# A nanobody at the tryptophan of a NodB homology domain

A tryptophan, with the largest side chain a protein can offer, sits in a loop of our target, a NodB homology domain-containing protein from a Lachnospiraceae bacterium. Our binder is a nanobody that meets this ring and the surface around it. Every structure and binding effect here is a computed prediction and may be mistaken.

Target: MKIAFFVVGKTDDESKEAYRRIVEEGHTLGMHSYSHDYDQIYRSVDDFDKDFTKLWDLLYDIIGYRPRIYRFPGGSANQVNPDGMEKFIRYLNDKSVVYFDWNVVNKDVPPIQQIEADSIE

Starting nanobody: QVQLQESGGGLVQAGGSLRLSCAASGTTSSIDVMGWYRQAPGKERELVAGIYSNGGTFYADSVKSRFTISRDNAKNTVYLQMNSLKPEDTAVYYCAAEAGHVIVTDYWGQGTQVTVSS

Structure prediction before any mutation:
């Protein structure tokens, strides 16, 4: 069964092997920020870009392609930045990265999907 | 390795109130967010409310202003105060938590029934 797993950034060997295993087992690898630091990453689009790019490059170096799905720390409607989340959503859209929030799931697996496969392959 | 135990469900008349509780145990230091989903018979499970470790809250539009989520960090417990209940709120309510140090995973309780009679 193919599902998605969202990951944060870690550079130890065990974590890198986990990222490889997700892809090798036919699952979709997704992103959940590098740092998972709400107060840092939502300070500005520039700060979000630094965190996003750090994770994006790390995963590319490990699995050979850039993941295309993202789950926002704090959700897509959080108020960490008082101006809201629109600028960060727009940032992902500009990079053709699709975001997801919580969906209905079975007990063992998050309700994830889906990259719109028609835009990326 | 997070276990979630709900309590507080039951039968209540329309306009009434209930308070749901969800206690988390296990590796609770890795919990990023806790919240509530609900599922009515024949319907898809839907998000109700959530609260992040930094205290930020969010709600489904259908429950906004009537439901309040709160957290007792010392007890690793979240509460859902449900006021002005309607028959449409009848569902099994599931506690959920998003947790993990590297791979982020959702954990679920077994559910508690809330029935709102007219």
């Amino acid at each position: 069964m193919k599902i998605a797993f969202f990951v944060v950034g870690k550079t130890d060997d065990e974590s890198k092997e986990a990222y490889r295993r997700i892809v090798e087992e036919g699952h979709t690898l997704g992103m959940h920020s590098y740092s998972h630091d709400y107060d840092q990453i939502y300070r500005s689009v520039d700060d979000f870009d630094k965190d996003f790019t750090k994770l994006w490059d790390l995963l590319y170096d490990i699995i050979g392609y850039r993941p295309r799905i993202y789950r926002f720390p704090g959700g897509s409607a959080n108020q960490v930045n008082p101006d809201g989340m629109e600028k960060f959503i727009r940032y992902l859209n500009d990079k053709s990265v699709v975001y997801f929030d919580w969906n209905v799931v079975n007990k063992d697996v998050p309700p994830i999907q889906q990259i719109e496969a028609d835009s990326i392959e | 390795q997070v276990q979630l135990q709900e309590s507080g469900g039951g039968l209540v008349q329309a306009g009434g109130s209930l308070r749901l509780s969800c206690a988390a145990s296990g590796t609770t230091s890795s919990i990023d967010v806790m919240g509530w989903y609900r599922q009515a018979p024949g319907k898809e499970r839907e998000l109700v409310a959530g609260i992040y470790s930094n205290g930020g809250t969010f709600y489904a539009d259908s429950v906004k202003s009537r439901f309040t989520i709160s957290r007792d960090n010392a007890k690793n417990t979240v509460y859902l105060q449900m006021n002005s209940l309607k028959p449409e709120d009848t569902a099994v309510y599931y506690c959920a938590a998003e947790a993990g140090h590297v791979i982020v995973t959702d954990y679920w309780g077994q559910g508690t029934q809330v029935t709102v009679s007219s």

Numbering runs sequentially along each chain and follows no antibody scheme. Substitutions are always in the nanobody, and each trial is compared with the baseline, the best design so far.

## CDR2 and the target's loops

Q: Nanobody G56 has no steady contact with the target. What does G56S do?

A: It is predicted to be tolerated. Serine finds no lasting partner either, and the baseline stays.

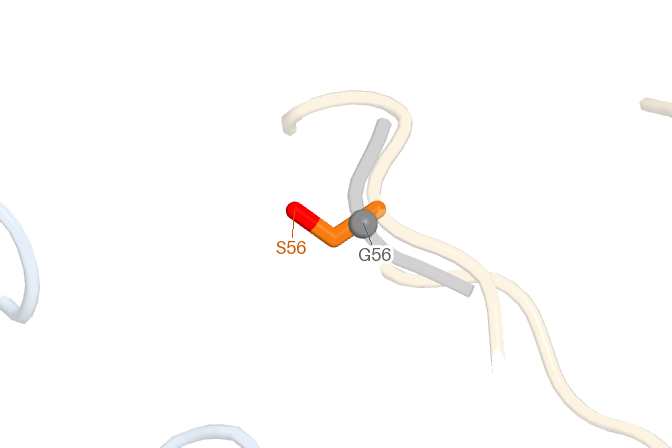
G56S, with no target residue near enough to draw; close-ups show old side chains in gray, new ones in orange and target residues in blue. Each close-up shows one of several predicted models, with close polar atoms joined by dashes; the text counts only contacts that most of the models share.

Q: N54 rests against target Y38. How does N54S fare?

A: It scores level with the baseline and is not kept. Serine touches the same ring, so the amide seems dispensable.

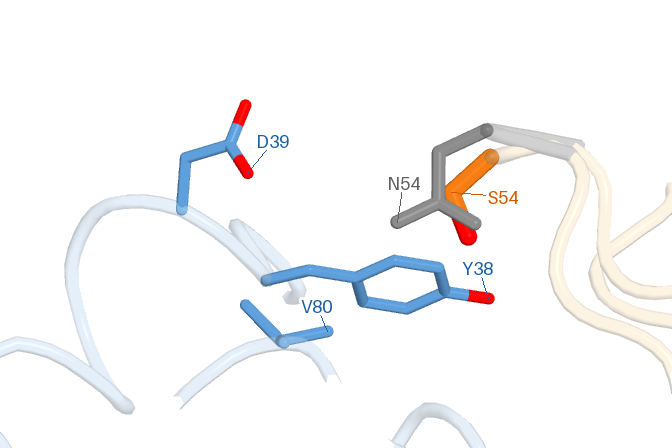
N54S with target Y38, D39 and V80.

Q: Y52 lies over target G74 and G75. What about Y52L?

A: This is predicted to be tolerated, and the baseline stands. In a shifted pose, leucine meets target Y38 and G74. Nanobody F58 reaches target A77 while nanobody V102 leaves target K10, so gains and losses may cancel.

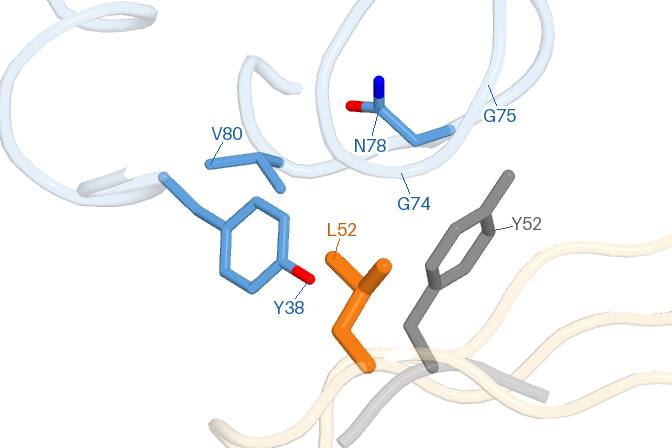
Y52L with target Y38, G74 and G75.

## The CDR3 edge and its neighbours

Q: Nanobody V102 forms a backbone hydrogen bond with target V8 and touches K10, S15 and Y19. Beside it, I103 contacts target F5 and I22. What happens with V102N plus I103W?

A: The pair scores far below the baseline, with no reliable pose. A polar amide or a bulky ring may suit this largely hydrophobic patch poorly, but their effects cannot be separated.

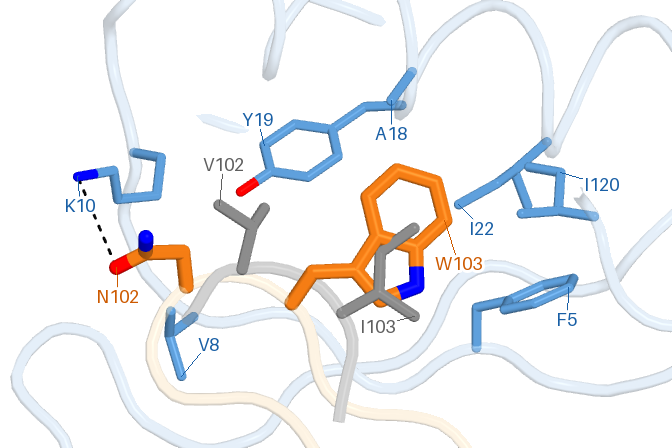
V102N and I103W with target F5, V8, Y19 and I22.

Q: Y52 covers target G74 and G75, while G100 has no steady partner. How do Y52W and G100T do together?

A: They are predicted to be tolerated, and neither is kept. The pose shifts, with tryptophan against target Y38, G74 and V80, and threonine against V8 and H36. Nanobody V102 loses target K10, possibly offsetting the additions.

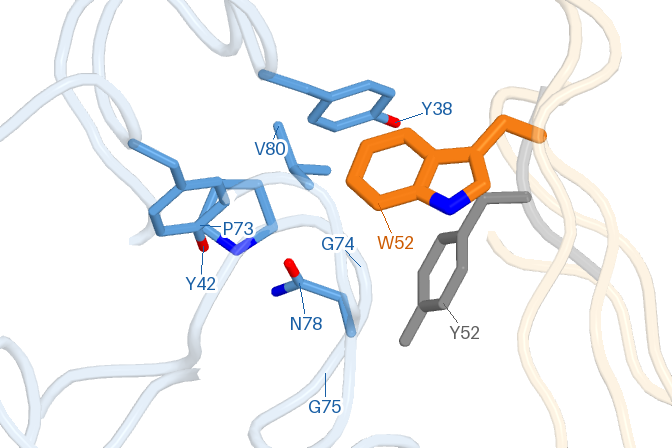
Y52W with target Y38, G74 and V80.

Q: What if Y52A removes the ring from target G74 and G75?

A: The design scores about the same, leaving the baseline in place. Alanine makes no steady contact and the nanobody docks differently, so the ring may influence the pose more than predicted affinity.

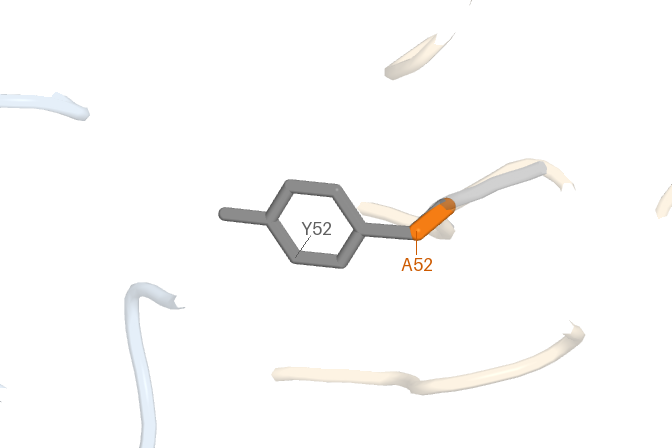
Y52A, with the old binder laid onto the new pose and no target residue near enough to draw.

Q: I103 sits against target F5 and I22. What does I103Y change?

A: It is predicted to be damaging. Tyrosine keeps target F5 but trades I22 for V7. A long, flat ring probably fits here less well than a compact branched chain.

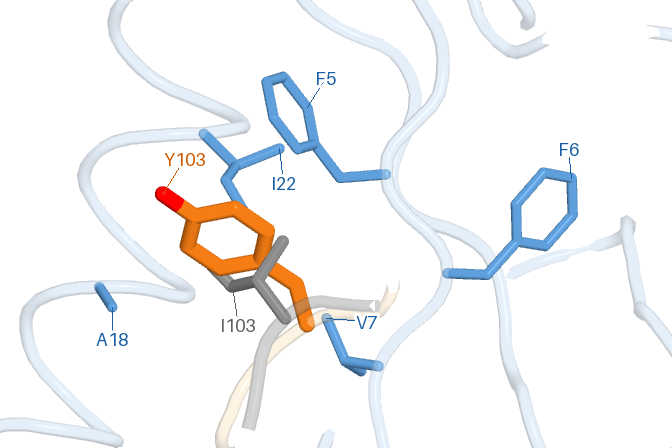
I103Y with target F5, V7 and I22.

Q: V33 touches the target's tryptophan, W102, and nanobody V102 lies along target V8, K10, S15 and Y19. What comes of V33Y with V102L?

A: Together they score below the baseline. No dependable pose emerges, so contacts cannot tell us which is responsible.

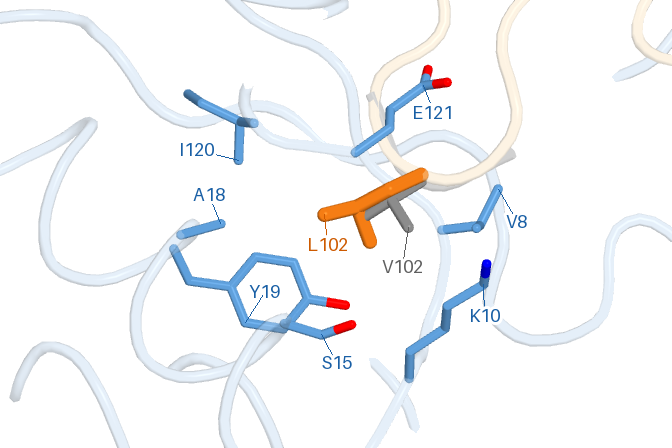
V102L with target V8, K10, S15 and Y19.

## Around the histidines and the arginine

Q: G100 lacks a side chain and any steady contact. What about G100V?

A: It is predicted to be advantageous and joins the baseline. The pose shifts, and valine settles against target H32 and H36. It probably fills empty space and may also stiffen CDR3.

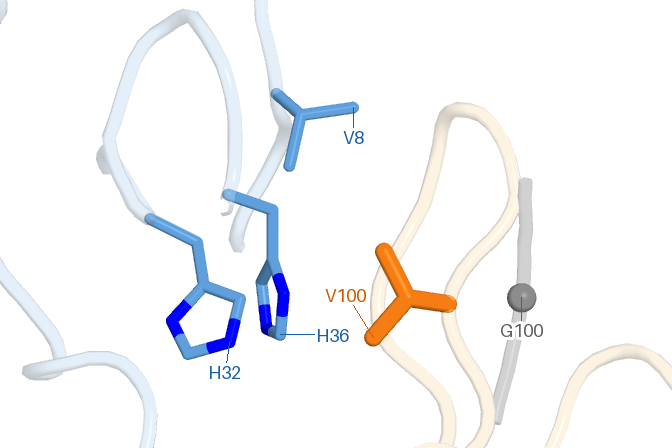
G100V with target V8, H32 and H36.

Q: Y52 now touches target G74 and hydrogen-bonds to its backbone. How does Y52R compare?

A: It scores on a par with the baseline and is set aside. Arginine only grazes target S35, H36 and D37. As the pose moves, nanobody V33 and A96 leave target W102, while nanobody L47 and F58 gain contacts that may compensate.

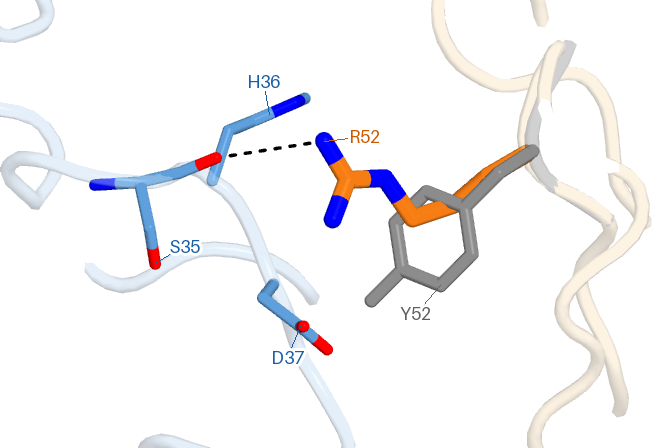
Y52R with target S35, H36 and D37, the old binder laid onto the new pose.

Q: A97 has no steady contact. V104 pairs backbones with target F6 and leans on F6 and H32. What do A97F and V104E do?

A: The combination is predicted to be damaging. Phenylalanine brushes target W102, while glutamate retains valine's contacts and adds a salt bridge to target R71. Partly burying a charge may cost more than the bridge returns, though A97F could also be responsible.

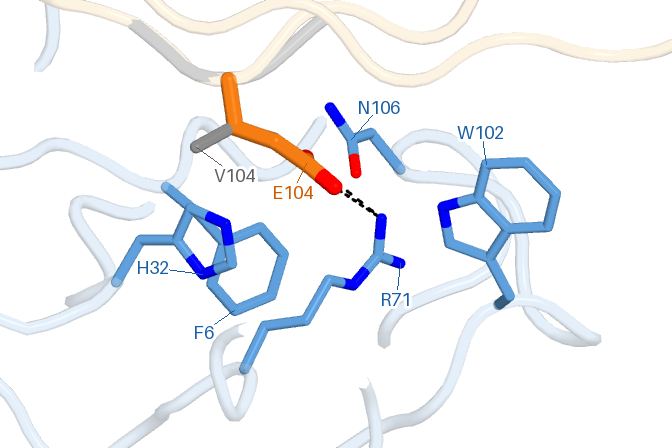
V104E with target F6, H32 and R71.

## The loops around target Y38

Q: Y52 hydrogen-bonds to the backbone of target G74, and G56 has no steady partner. How do Y52I and G56S fare together?

A: They score above the baseline, and both are carried forward. Isoleucine nestles against target Y38, G74 and N78, serine skims Q79 and V80, and nanobody F58 gains target A77. G56S alone was neutral earlier, which hints at isoleucine's fit, but Y52I is never tested alone.

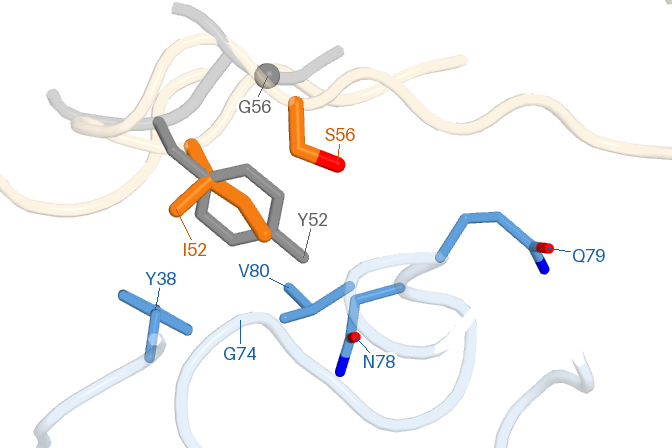
Y52I and G56S with target Y38, G74, N78, Q79 and V80.

Q: Nanobody D32 touches and hydrogen-bonds to target H36 and Y38. What is the effect of D32N?

A: It is predicted to be damaging. Asparagine still touches target H36, but only a backbone hydrogen bond to Y38 remains, and nanobody I52 loses target N78. The charged carboxylate is probably the better acceptor for these two side chains.

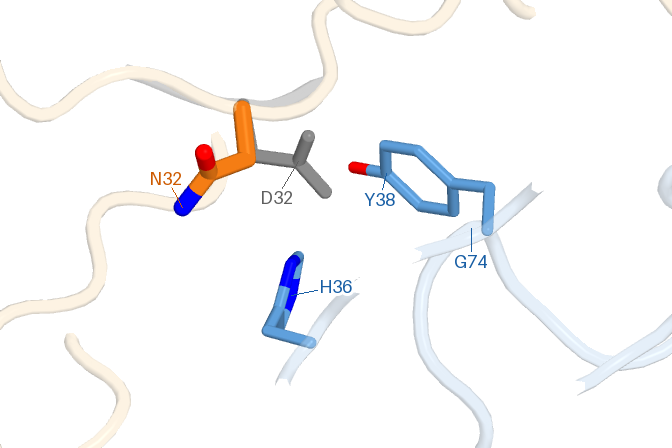
D32N with target H36, Y38 and G74.

## CDR3 along the target's strand and helix

Q: Nanobody V102 currently bonds to the backbone of target V8 and touches S15 and Y19. What does V102P do?

A: It scores below the baseline. Proline keeps the backbone bond and meets target K10, but loses S15 and Y19. Its ring probably cannot reach that helix.

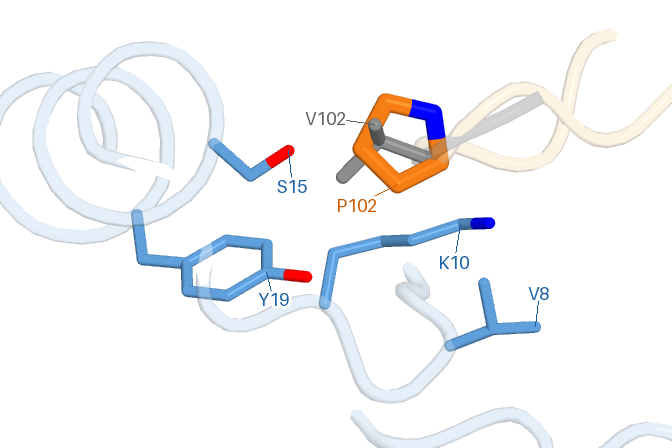
V102P with target V8, K10, S15 and Y19.

Q: From the same valine, against target V8, S15 and Y19, what does V102L do?

A: It is predicted to be advantageous and enters the baseline. Leucine keeps all three partners and adds target K10, likely through its longer reach. This casts suspicion on V33Y in the earlier pairing, although the baseline has since changed.

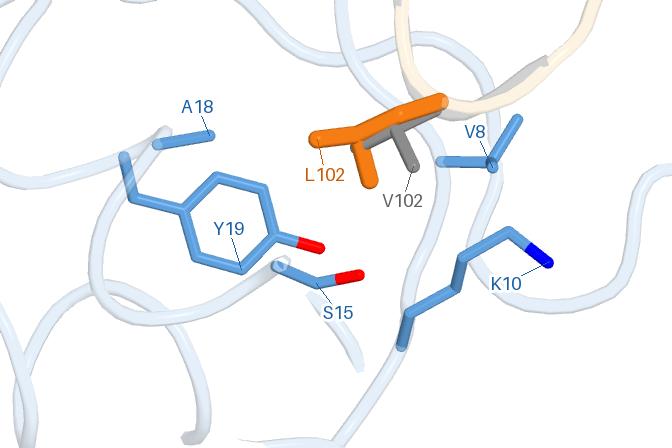
V102L with target V8, K10, S15 and Y19.

Q: Nanobody D106 forms a salt bridge with target R71, touches W102 and hydrogen-bonds to the backbone of N103. What about D106W?

A: It is predicted to be severely damaging. The new ring lies against target R71 and W102, but both polar bonds vanish. Added packing apparently cannot replace them.

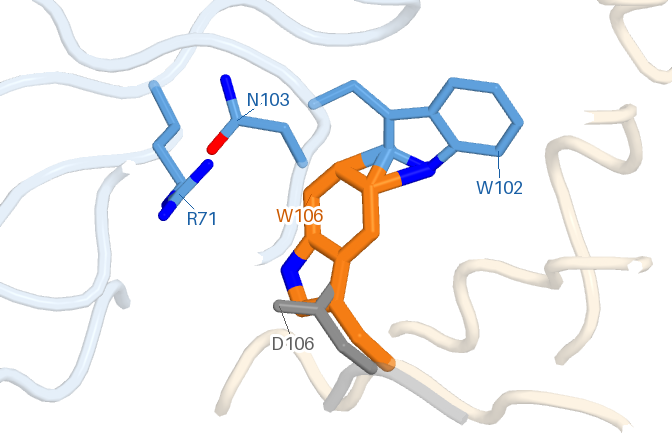
D106W with target R71, W102 and N103.

Q: N54 only grazes target Y38 and V80, while V104 pairs backbones with target F6 and touches F6 and H32. How do N54S and V104N fare?

A: They score far below the baseline. Serine has no steady contact. Asparagine keeps valine's contacts and hydrogen-bonds to target R71, but nanobody E98 loses its salt bridge to that arginine, and I52 leaves target G74. Since N54S was tolerated earlier, V104N is the likelier cause.

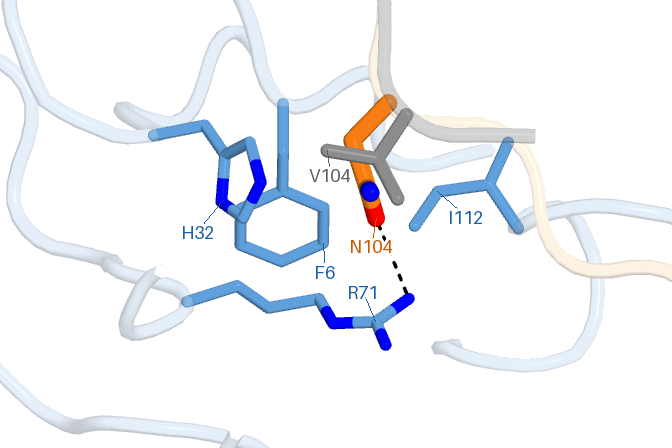
V104N with target F6, H32 and R71.

## What this target wants

The best design carries Y52I, G56S, G100V and V102L. It scores far above the start, with a confidently modelled interface.

Final nanobody: QVQLQESGGGLVQAGGSLRLSCAASGTTSSIDVMGWYRQAPGKERELVAGIISNGSTFYADSVKSRFTISRDNAKNTVYLQMNSLKPEDTAVYYCAAEAVHLIVTDYWGQGTQVTVSS

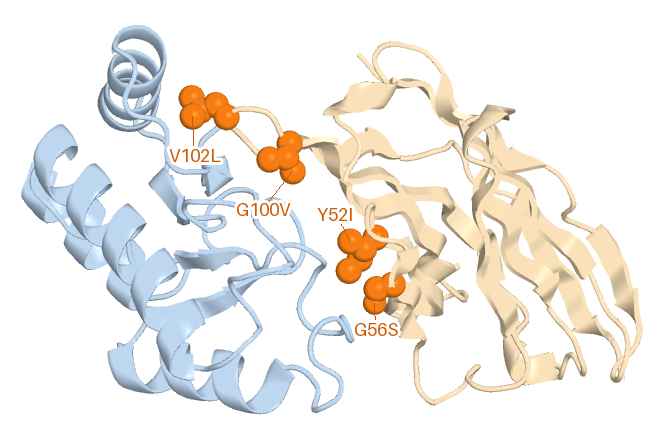
The final complex, with the target pale blue, the nanobody pale orange and changed side chains as orange spheres.

The predictions favor a hydrophobic CDR3 stretch whose backbone bonds to target F6 and V8. On the nanobody, that means valine at 100 against the target's histidines, leucine at 102 reaching the helix, isoleucine at 103 on target F5, and valine at 104.

They also favor keeping three acidic nanobody residues: D32 for target H36 and Y38, and E98 and D106 for target R71. Nanobody Y37 and D106 cover target W102. CDR2 is more forgiving, with isoleucine at 52 and serine at 56 the best combination tried.

Avoid removing the charge at nanobody 32 or 106, proline at 102 and aromatic bulk at 103. Polar residues at 104 look unfavorable too, though they were only tried alongside other substitutions.